# Reading a helical face: a nanobody against prefoldin subunit alpha

The most distinctive residue of this site is a phenylalanine near the end of a target helix, a greasy aromatic ring set among acidic and basic side chains. A binder here must satisfy charge and cover grease within a small area.

The target is prefoldin subunit alpha from an unclassified Cenarchaeum; the sequence shown may be one domain of it. Prefoldin is a chaperone that passes unfolded proteins to a chaperonin.

Target, prefoldin subunit alpha: MSEDASLQYERMHLDKILAGINVQERGTRLDITTANNSIKSLTAIKNGESLSSIVALGGPVMAKASIQTDSTVLTAVGKGVIIEMDIETAINYLEKYLAEQNANLNKITSDQRTIINRMEAIDEYFARANMPKEPPPGN

Starting nanobody: DVQLVESGGGLVQPGGSLRLSCAASESIFRLSTMAWYRQGPGEQRELVAVINTSGKTRYADSVKGRFTISRDNAKNMVYLLMSNLRPEDTAVYYCNRIRRGPWGQGTQVTVSS

Backbone model:
């Protein structure tokens, strides 16, 4: 009916969109953190450090494992594709992946700012409209 | 599942001070303009103060210079520092986002000699 009702509806809609974008942001940040940790591990292997790990063998059973400095790695590159790479190639792949994810994160945070700015403009409109004012001084 | 909890109210004499606190869940607090409202006996709930995500504030004329809203994003907290309290400030105080329900229980502030 009113322009106020239209703004209220828009505000609610933007809130739902923002919630979805916040989930995307958290996922992208986790991907970045995970890739950085992988680069640290691969760099340690390249520099001659032997990494120890625990691997699942199935059900409740795990085994100790170590990673040798001259090994290759298997890299999941999307769509179920796994490629065998030497350590240096895997690091280079991850660095390019990080650049892409950081660019994606920048777009996500830019979209967040745009939505927040519009939501705050609507909030400011209603705050001005609903803020009680003292009456003017009497005659 | 309580997502807004107001506290810090009480009985004070005119001229006194109180600091109200609002604990909000991260889902409510993050990236939201926050506000304090109050409702006196038999009155409608009215907006008292707002603070946006960058820390910019706006106040009702009746409380300007006496009340200060602030936020702590690390703790998901909003505060209202009330100074030079008057009997007219007697109300249940609520925090929330702008024009959003549901409401918390609120915290009672009573200014009486």
């Amino acid at each position: 009916m009113s322009e106020d009702a239209s703004l209220q509806y828009e505000r609610m809609h933007l809130d739902k969109i923002l919630a979805g974008i916040n989930v995307q942001e958290r996922g992208t940040r986790l991907d970045i953190t995970t890739a950085n940790n992988s680069i640290k591990s691969l760099t340690a292997i390249k520099n001659g450090e032997s990494l120890s790990s625990i691997v699942a063998l199935g059900g409740p059973v795990m085994a100790k494992a170590s990673i040798q400095t001259d090994s290759t790695v298997l890299t999941a590159v999307g769509k179920g594709v796994i490629i065998e790479m030497d350590i240096e190639t895997a690091i280079n792949y991850l660095e390019k992946y990080l650049a892409e994810q950081n660019a994606n994160l920048n777009k996500i945070t830019s979209d967040q700012r745009t939505i927040i700015n519009r939501m705050e403009a609507i909030d400011e409109y209603f705050a001005r409209a609903n803020m009680p004012k003292e009456p003017p001084p009497g005659n | 599942d309580v997502q807004l909890v107001e506290s810090g109210g009480g009985l004070v004499q005119p001229g006194g001070s109180l600091r109200l606190s609002c604990a909000a869940s991260e889902s409510i607090f993050r990236l939201s303009t926050m506000a304090w409202y109050r409702q006196g006996p038999g009155e409608q709930r009215e907006l008292v103060a707002v603070i946006n995500t960058s820390g910019k504030t706006r106040y009702a004329d009746s409380v300007k210079g006496r009340f200060t809203i602030s936020r702590d994003n690390a703790k998901n907290m909003v505060y209202l520092l009330m100074s030079n309290l008057r009997p007219e400030d007697t109300a249940v105080y609520y925090c929330n986002r702008i024009r959003r329900g549901p409401w918390g229980q609120g915290t009672q502030v009573t200014v009486s000699s």

Residues are counted sequentially along each chain, not by an antibody scheme. Every structure and every verdict on binding below was computed; none was measured.

## The site and the starting nanobody

The phenylalanine is F126. Around it on the target's helices lay the acids D15, E120, D123 and E124, the basic R11, and a greasy patch of L18 and I116. A loop from M131 to E134 bordered the site. In the starting model, the nanobody's CDR1 covered L18, I116 and D123, its CDR2 met E120 and E124, and its CDR3 reached Q8, D15, D123 and F126. Framework residues E46, L47, A60 and D61 lined the loop.

## CDR loops over E120, D123 and F126

Trial 1 combined T53->R + I98->Y. In the parent, T53 in CDR2 hydrogen-bonded to target E120 through backbone and side chain, and I98 in CDR3 packed against target D123. The pair was evaluated for its effect on binding, and the computed call was unfavorable; the parent stayed. Neither new side chain could be placed reliably. Arginine's charge should suit E120, so the likelier problem was the bulk of both replacements.

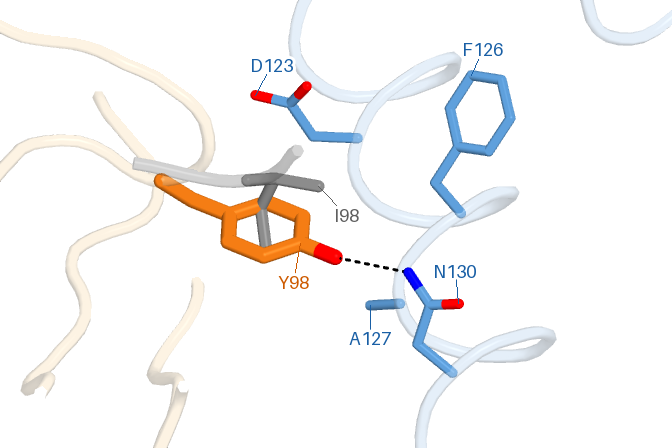
Close-up of I98->Y, with the old side chain gray, the new one orange, and target residues D123, F126, A127 and N130 blue. Dashes in these pictures mark polar contacts in a single prediction; the text follows the consensus of the predictions, so the two can differ.

Trial 2 combined I28->L + R30->L + N52->S + T53->S. In CDR1, I28 had no steady contact and R30 only grazed target N22 and E25; in CDR2, N52 packed against E120 and T53 hydrogen-bonded to it. Computed for the four together: weaker binding to the target, so the parent was kept. The model gave no dependable position for any of them. Serine can still hydrogen-bond, so the contacts do not explain the result.

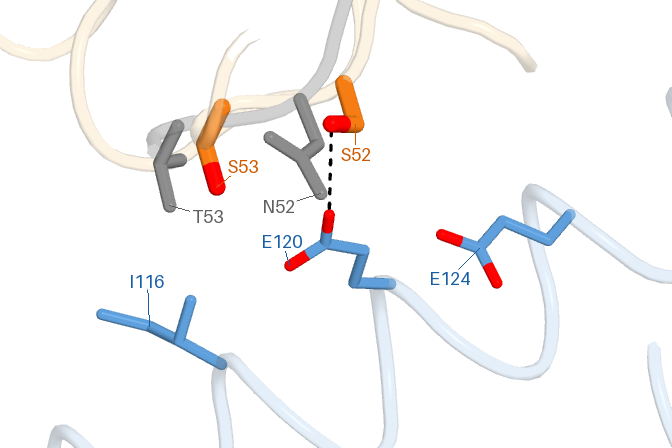
Close-up of T53->S and N52->S, with target residues I116, E120 and E124.

Trial 3 combined I98->H + R99->K, both in CDR3. I98 packed against D123, while R99 hydrogen-bonded to target Q8 through backbone and side chain and packed against F126. The interaction made by this variant was predicted to lose strength against the parent, which was retained. The new contacts were too uncertain to read. Lysine kept the positive charge of R99, so loss of charge there cannot be the reason; polar histidine in place of greasy isoleucine may have contributed.

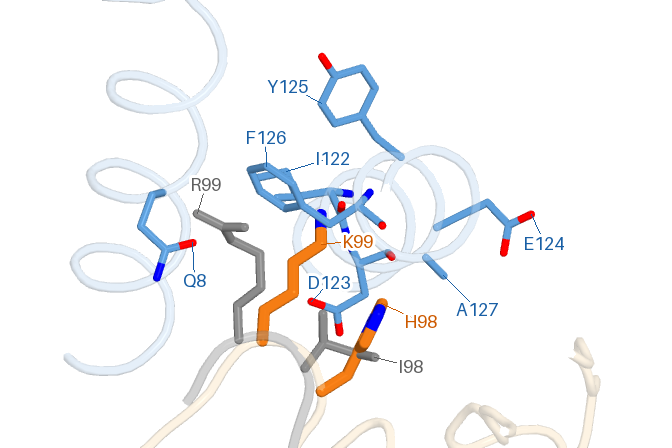
Close-up of R99->K and I98->H, the variant laid onto the parent's pose, with target residues Q8, I122, D123, E124, Y125, F126 and A127.

Trial 4 combined T33->S + S54->R. T33 in CDR1 hydrogen-bonded to D123 and packed against it; S54 in CDR2 had no steady contact. The predicted affinity showed a large improvement over the parent, and both mutations were carried forward. S33 still packed against D123 but lost the hydrogen bond, while R54 hydrogen-bonded to target N117. Elsewhere, the backbone of I98 bonded to R11, R99 exchanged its side-chain bond to Q8 for a salt bridge with D4, R100 packed against R11, and V50 lost A127. Arginine's long polar side chain probably suited N117, though the trial cannot divide the credit.

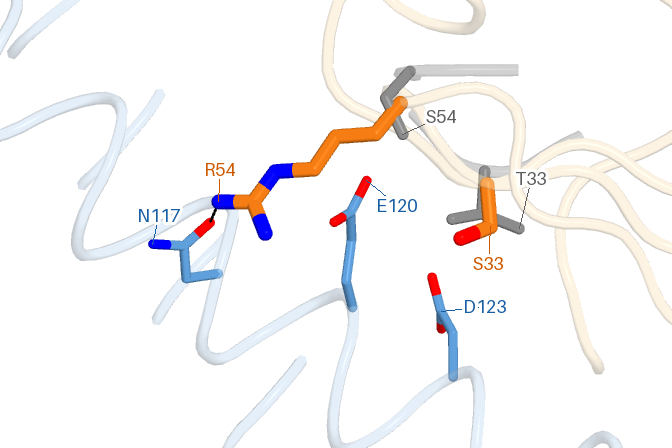
Close-up of T33->S and S54->R, with target residues N117, E120 and D123.

## The E124 to M131 edge and N117

Trial 5 combined R30->S + T53->L + R58->K + Y59->R. R30 hydrogen-bonded to N22, and T53 bonded to and packed against E120. R58 in CDR2 formed a salt bridge with E124 and packed along A127, R128 and M131, despite the like charge of R128; neighboring Y59 only brushed M131. Following these mutations, the target was predicted to be bound far worse than by the parent, which stayed in place. None of the new contacts was trustworthy. Leucine cannot offer E120 a side-chain hydrogen bond, one plausible part of the loss.

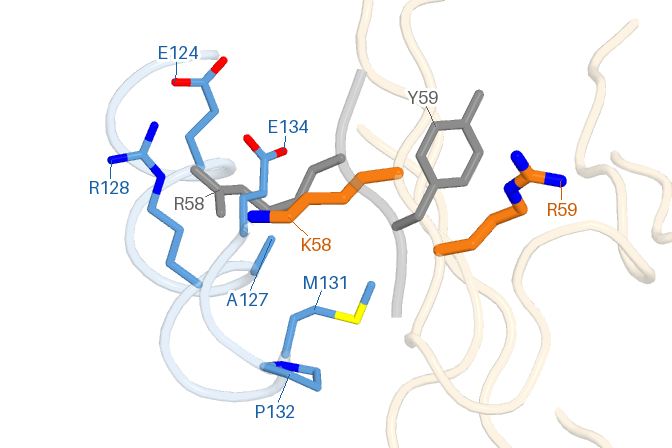
Close-up of R58->K and Y59->R, with target residues E124, A127, R128, M131, P132 and E134.

Trial 6 combined R54->N + Y59->V. R54 held its hydrogen bond to N117, and Y59 touched M131 lightly. The computed guess was that the pair weakens binding by a large margin, and the parent remained. The model settled on no clear arrangement for either residue. Asparagine is much shorter than arginine and may not have reached N117.

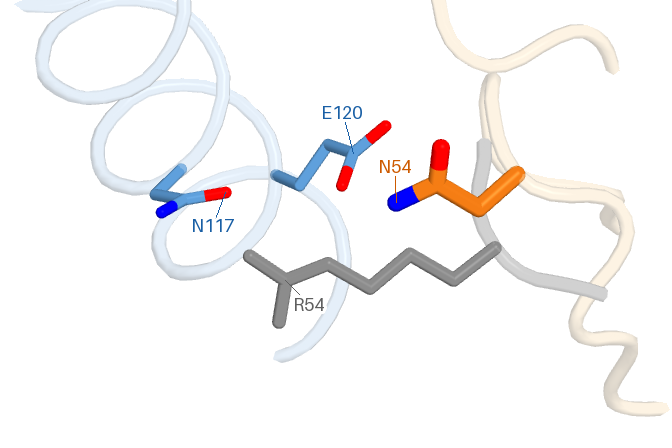
Close-up of R54->N, with target residues N117 and E120.

## L18, I116 and the CDR3 contacts

Trial 7 combined L31->P + R97->E. L31 in CDR1 packed against L18 and I116; R97 in CDR3 lay at the fringe of D15. The pair was evaluated for its effect on binding, and the predicted call was unfavorable, leaving the parent unchanged. P31 kept L18, exchanged I116 for M119, and made a backbone hydrogen bond to R11. S33 gained a backbone bond to D123, V50 packed against A127 and R54 against E120, but N52 and T53 lost contacts with E120. E97 touched nothing steadily, perhaps because its negative charge was repelled by D15.

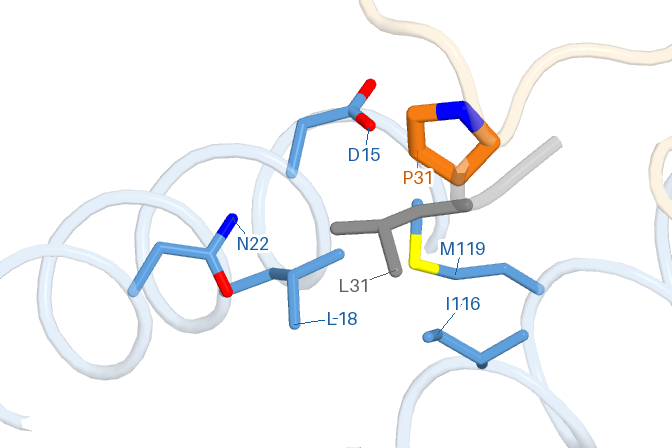
Close-up of L31->P, with target residues D15, L18, N22, I116 and M119.

Trial 8 combined L31->E + Y59->N + R97->H + I98->N. L31 covered L18 and I116, Y59 and R97 were marginal, and I98 packed against D123 and F126 while its backbone bonded to R11. Computed for this set: far weaker binding to the target, and the parent was kept. No new side chain had a reliable place. Polar asparagine was probably a poor substitute for isoleucine beside F126.

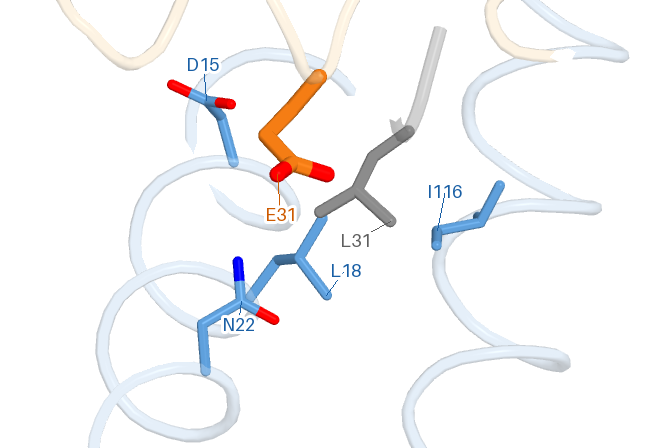
Close-up of L31->E, with target residues D15, L18, N22 and I116.

Trial 9 combined N52->A + I98->E. N52 packed against E120, and I98 held the same contacts with R11, D123 and F126. The interaction made by the variant was predicted to lose much strength against the parent, which was retained. The new interface could not be resolved with confidence. Glutamate at position 98 put a negative charge near D123, a likely source of repulsion.

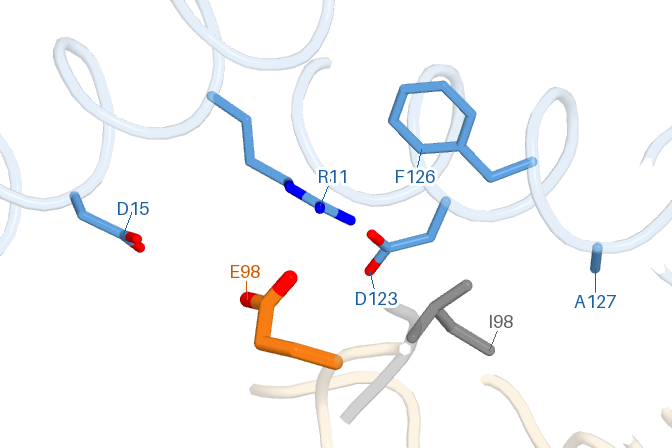
Close-up of I98->E, the variant laid onto the parent's pose, with target residues R11, D15, D123, F126 and A127.

Trial 10 combined Y59->H + I98->L. Y59 grazed M131, while I98 touched D123 and F126 and bonded to R11 through its backbone. The predicted affinity showed a decline from the parent, so neither mutation was kept. H59 still only grazed M131. L98 kept D123 but lost F126 and the R11 bond, and framework residues E46 and D61 lost their contacts with P132 and K133. Leucine is as greasy as isoleucine, so side-chain shape may matter here.

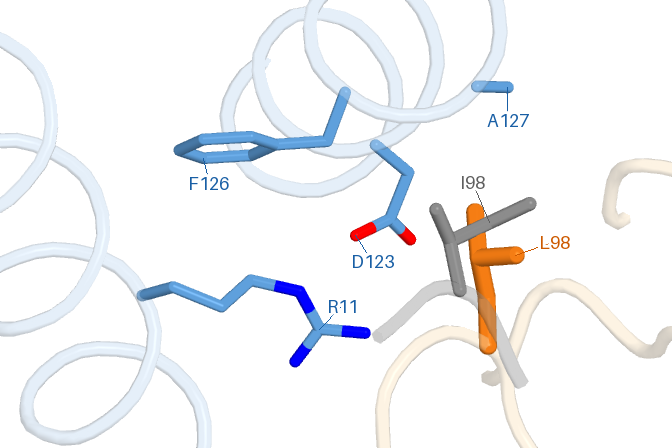
Close-up of I98->L, with target residues R11, D123, F126 and A127.

## Charged neighbors: D4, R11 and D15

Trial 11 combined N52->R + R54->G + Y59->D + R99->K. N52 packed against E120, R54 bonded to N117, and Y59 skimmed M131. R99 formed a salt bridge with D4, packed against F126 and bonded to R11 through its backbone. Following these mutations, the target was predicted to be bound far worse than by the parent, which stood. The replacements' contacts were left undefined. Glycine has no side chain with which to replace R54's bond to N117, a probable contributor.

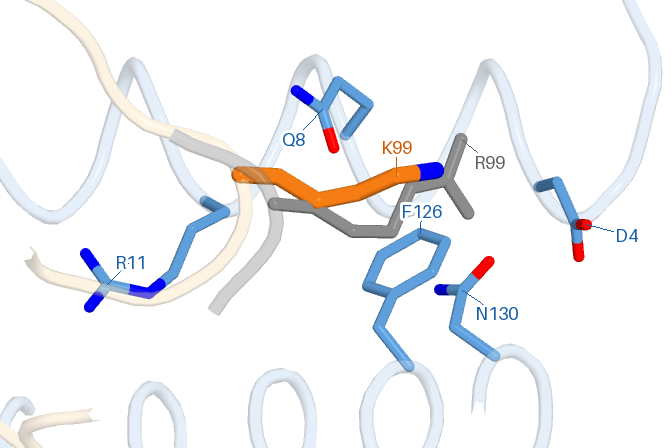
Close-up of R99->K, with target residues D4, Q8, R11, F126 and N130.

Trial 12 combined S33->E + R100->N. S33 packed against D123; R100 in CDR3 formed a salt bridge with D15 while lying close to the like-charged R11. The computed guess was that the pair weakens binding greatly, and the parent stayed. Neither residue found a dependable position. Glutamate facing D123 likely brought repulsion, and asparagine had no charge to offer D15.

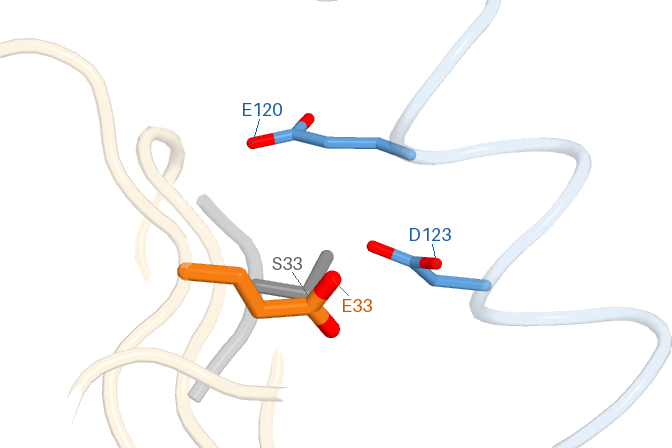
Close-up of S33->E, with target residues E120 and D123.

Trial 13 combined L31->K + T53->L. L31 packed against L18 and I116, and T53 contacted E120 through backbone and side chain. The pair was evaluated for its effect on binding, and the computed call was unfavorable; the parent was unchanged. The binder shifted on the target. K31 kept L18, lost I116 and gained a backbone bond to R11, while L53 kept its backbone bond and packing at E120. S33 gained a backbone bond to D123 and V50 packed against A127, but N52 lost E120, I98 lost R11 and R99 lost D4. Nonpolar leucine could not preserve T53's side-chain hydrogen bond, a likely cost.

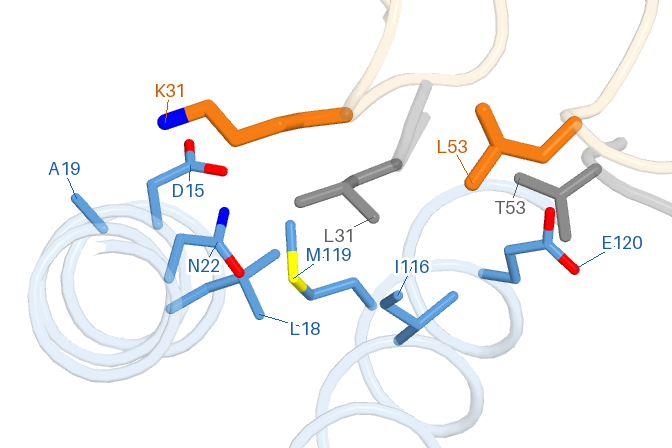
Close-up of L31->K and T53->L, with target residues D15, L18, A19, N22, I116, M119 and E120.

Trial 14 combined I98->L + R100->Y. I98 packed against D123 and F126 with its backbone bonded to R11; R100 paired with D15 and packed against R11. Computed for the pair: weaker binding to the target, and the parent was kept. L98 retained only D123. Y100 hydrogen-bonded to D15 and packed against it, but S33 lost D123 and R99 lost D4. Tyrosine lacks the positive charge that arginine offered D15, which may explain part of the decline.

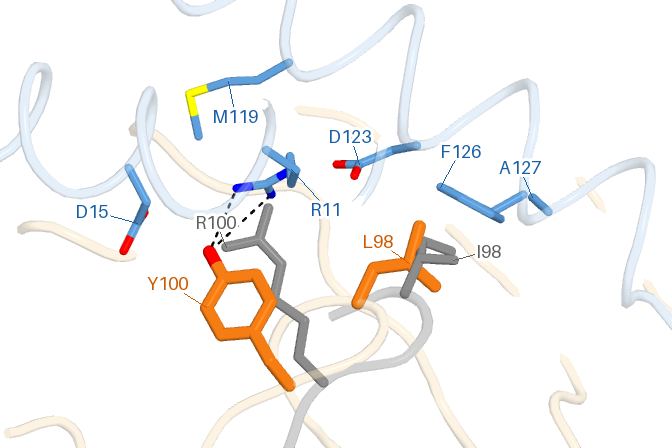
Close-up of R100->Y and I98->L, with target residues R11, D15, M119, D123, F126 and A127.

## E120 and the CDR1 contacts

Trial 15 combined N52->G + Y59->F. N52 packed against E120, and Y59 had its faint contact with M131. The interaction made by the variant was predicted to lose much strength against the parent, which remained. The model did not fix the new contacts. Glycine removed the side chain facing E120, though the contacts alone hardly account for so large a drop.

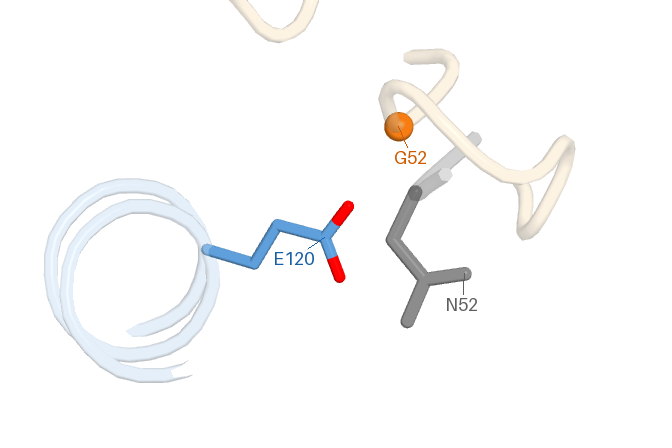
Close-up of N52->G, with target residue E120.

Trial 16 combined F29->Y + L31->Q + S32->G + R99->M. F29 and S32 in CDR1 had no steady contacts, L31 packed against L18 and I116, and R99 joined D4, R11 and F126. The predicted affinity showed an improvement over the parent, and all four mutations were carried forward. Y29 packed against I116, Q31 made a backbone bond to R11, and G32 lay loosely near R11, M119, E120 and D123. M99 kept F126 but gave up D4 and R11. R30 packed against N22 and S33 gained a backbone bond to D123, while I98 and R100 lost contacts with R11. Nonpolar methionine probably suited F126, but no single mutation can claim the gain.

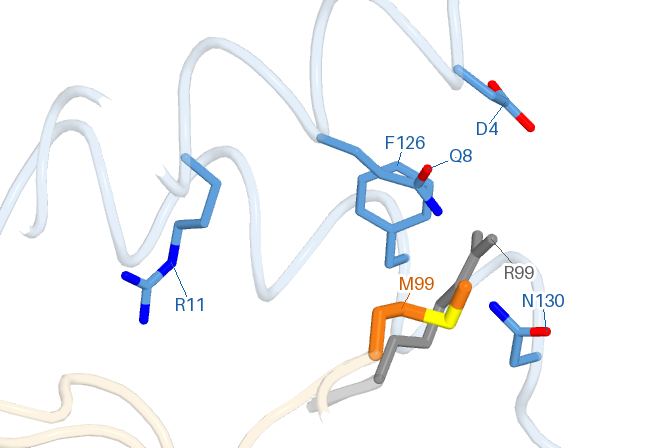
Close-up of R99->M, with target residues D4, Q8, R11, F126 and N130.

Trial 17 combined N52->R + R54->L + R58->K + I98->K. N52 packed against E120, R54 bonded to N117, R58 paired with E124 and packed along A127, R128 and M131, and I98 lay against D123 and F126. Following these mutations, the target was predicted to be bound far worse than by the parent, which was retained. The new side chains had no settled positions. Lysine at position 98 placed a charge beside greasy F126, a plausible penalty.

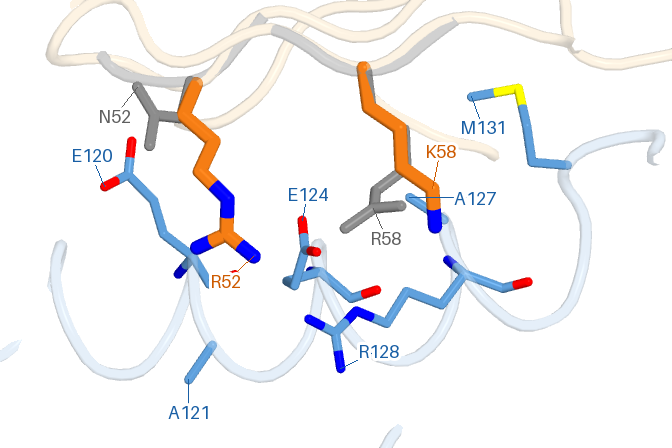
Close-up of R58->K and N52->R, the variant laid onto the parent's pose, with target residues E120, A121, E124, A127, R128 and M131.

Trial 18 combined R30->L + T53->N. R30 hydrogen-bonded to N22, packed against it and formed a salt bridge with E25; T53 bonded to E120 and packed against it. The computed guess was that the pair strengthens binding, and both mutations were carried forward. L30 packed against L18 and N22, N53 kept every type of contact T53 had made with E120, and K56 gained a salt bridge with E124. Greasy leucine probably suited L18, although R30->L had also appeared in the weaker set of trial 2.

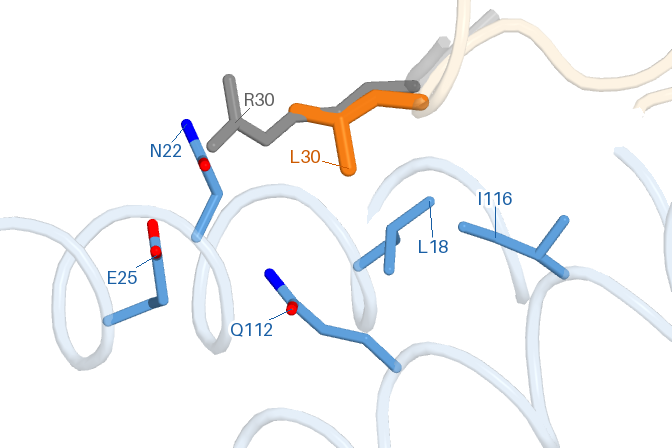
Close-up of R30->L, with target residues L18, N22, E25, Q112 and I116.

## The final complex

The design from trial 18 was the overall best, predicted to bind far better than the starting nanobody. It carried F29->Y, R30->L, L31->Q, S32->G, T33->S, T53->N, S54->R and R99->M. Confidence in its modelled interface was only moderate.

Final nanobody: DVQLVESGGGLVQPGGSLRLSCAASESIYLQGSMAWYRQGPGEQRELVAVINNRGKTRYADSVKGRFTISRDNAKNMVYLLMSNLRPEDTAVYYCNRIMRGPWGQGTQVTVSS

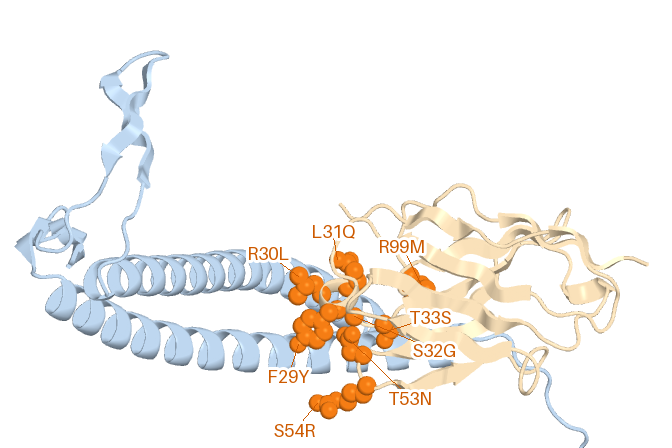
The whole final complex, target pale blue and binder pale orange, with side chains that differ from the start shown as orange spheres.

## What this target wants from a binder

The predictions favor a greasy, well-shaped residue at binder position 98, against target D123 and F126. Polar, charged and aromatic replacements of I98 all appeared in weaker variants, and so did leucine, though always beside other mutations. At position 99, methionine fared well and lysine did not, consistent with a nonpolar partner for F126.

Facing E120, they favor N52 and a polar side chain at position 53. Asparagine succeeded there and leucine failed twice, but serine also sat in a losing set, so polarity alone is no guarantee. A small S33 suited D123; glutamate is best avoided. R58 and R100 are worth keeping opposite E124 and D15, since every variant that replaced either was predicted to be weaker.

In CDR1, L30 and Y29 offered cover for L18 and I116. Q31 was favored over proline, glutamate and lysine, but only as part of a group, and its backbone bond to R11 cannot be the whole reason, because P31 and K31 made one too. R54 entered with a large gain, and its replacements all fell in far weaker variants, yet its bond to N117 is not among the steady contacts of the final model. Y59 is a similar puzzle: it barely met the target, but every set that changed it did worse. Both are best left alone until single mutations separate their effects.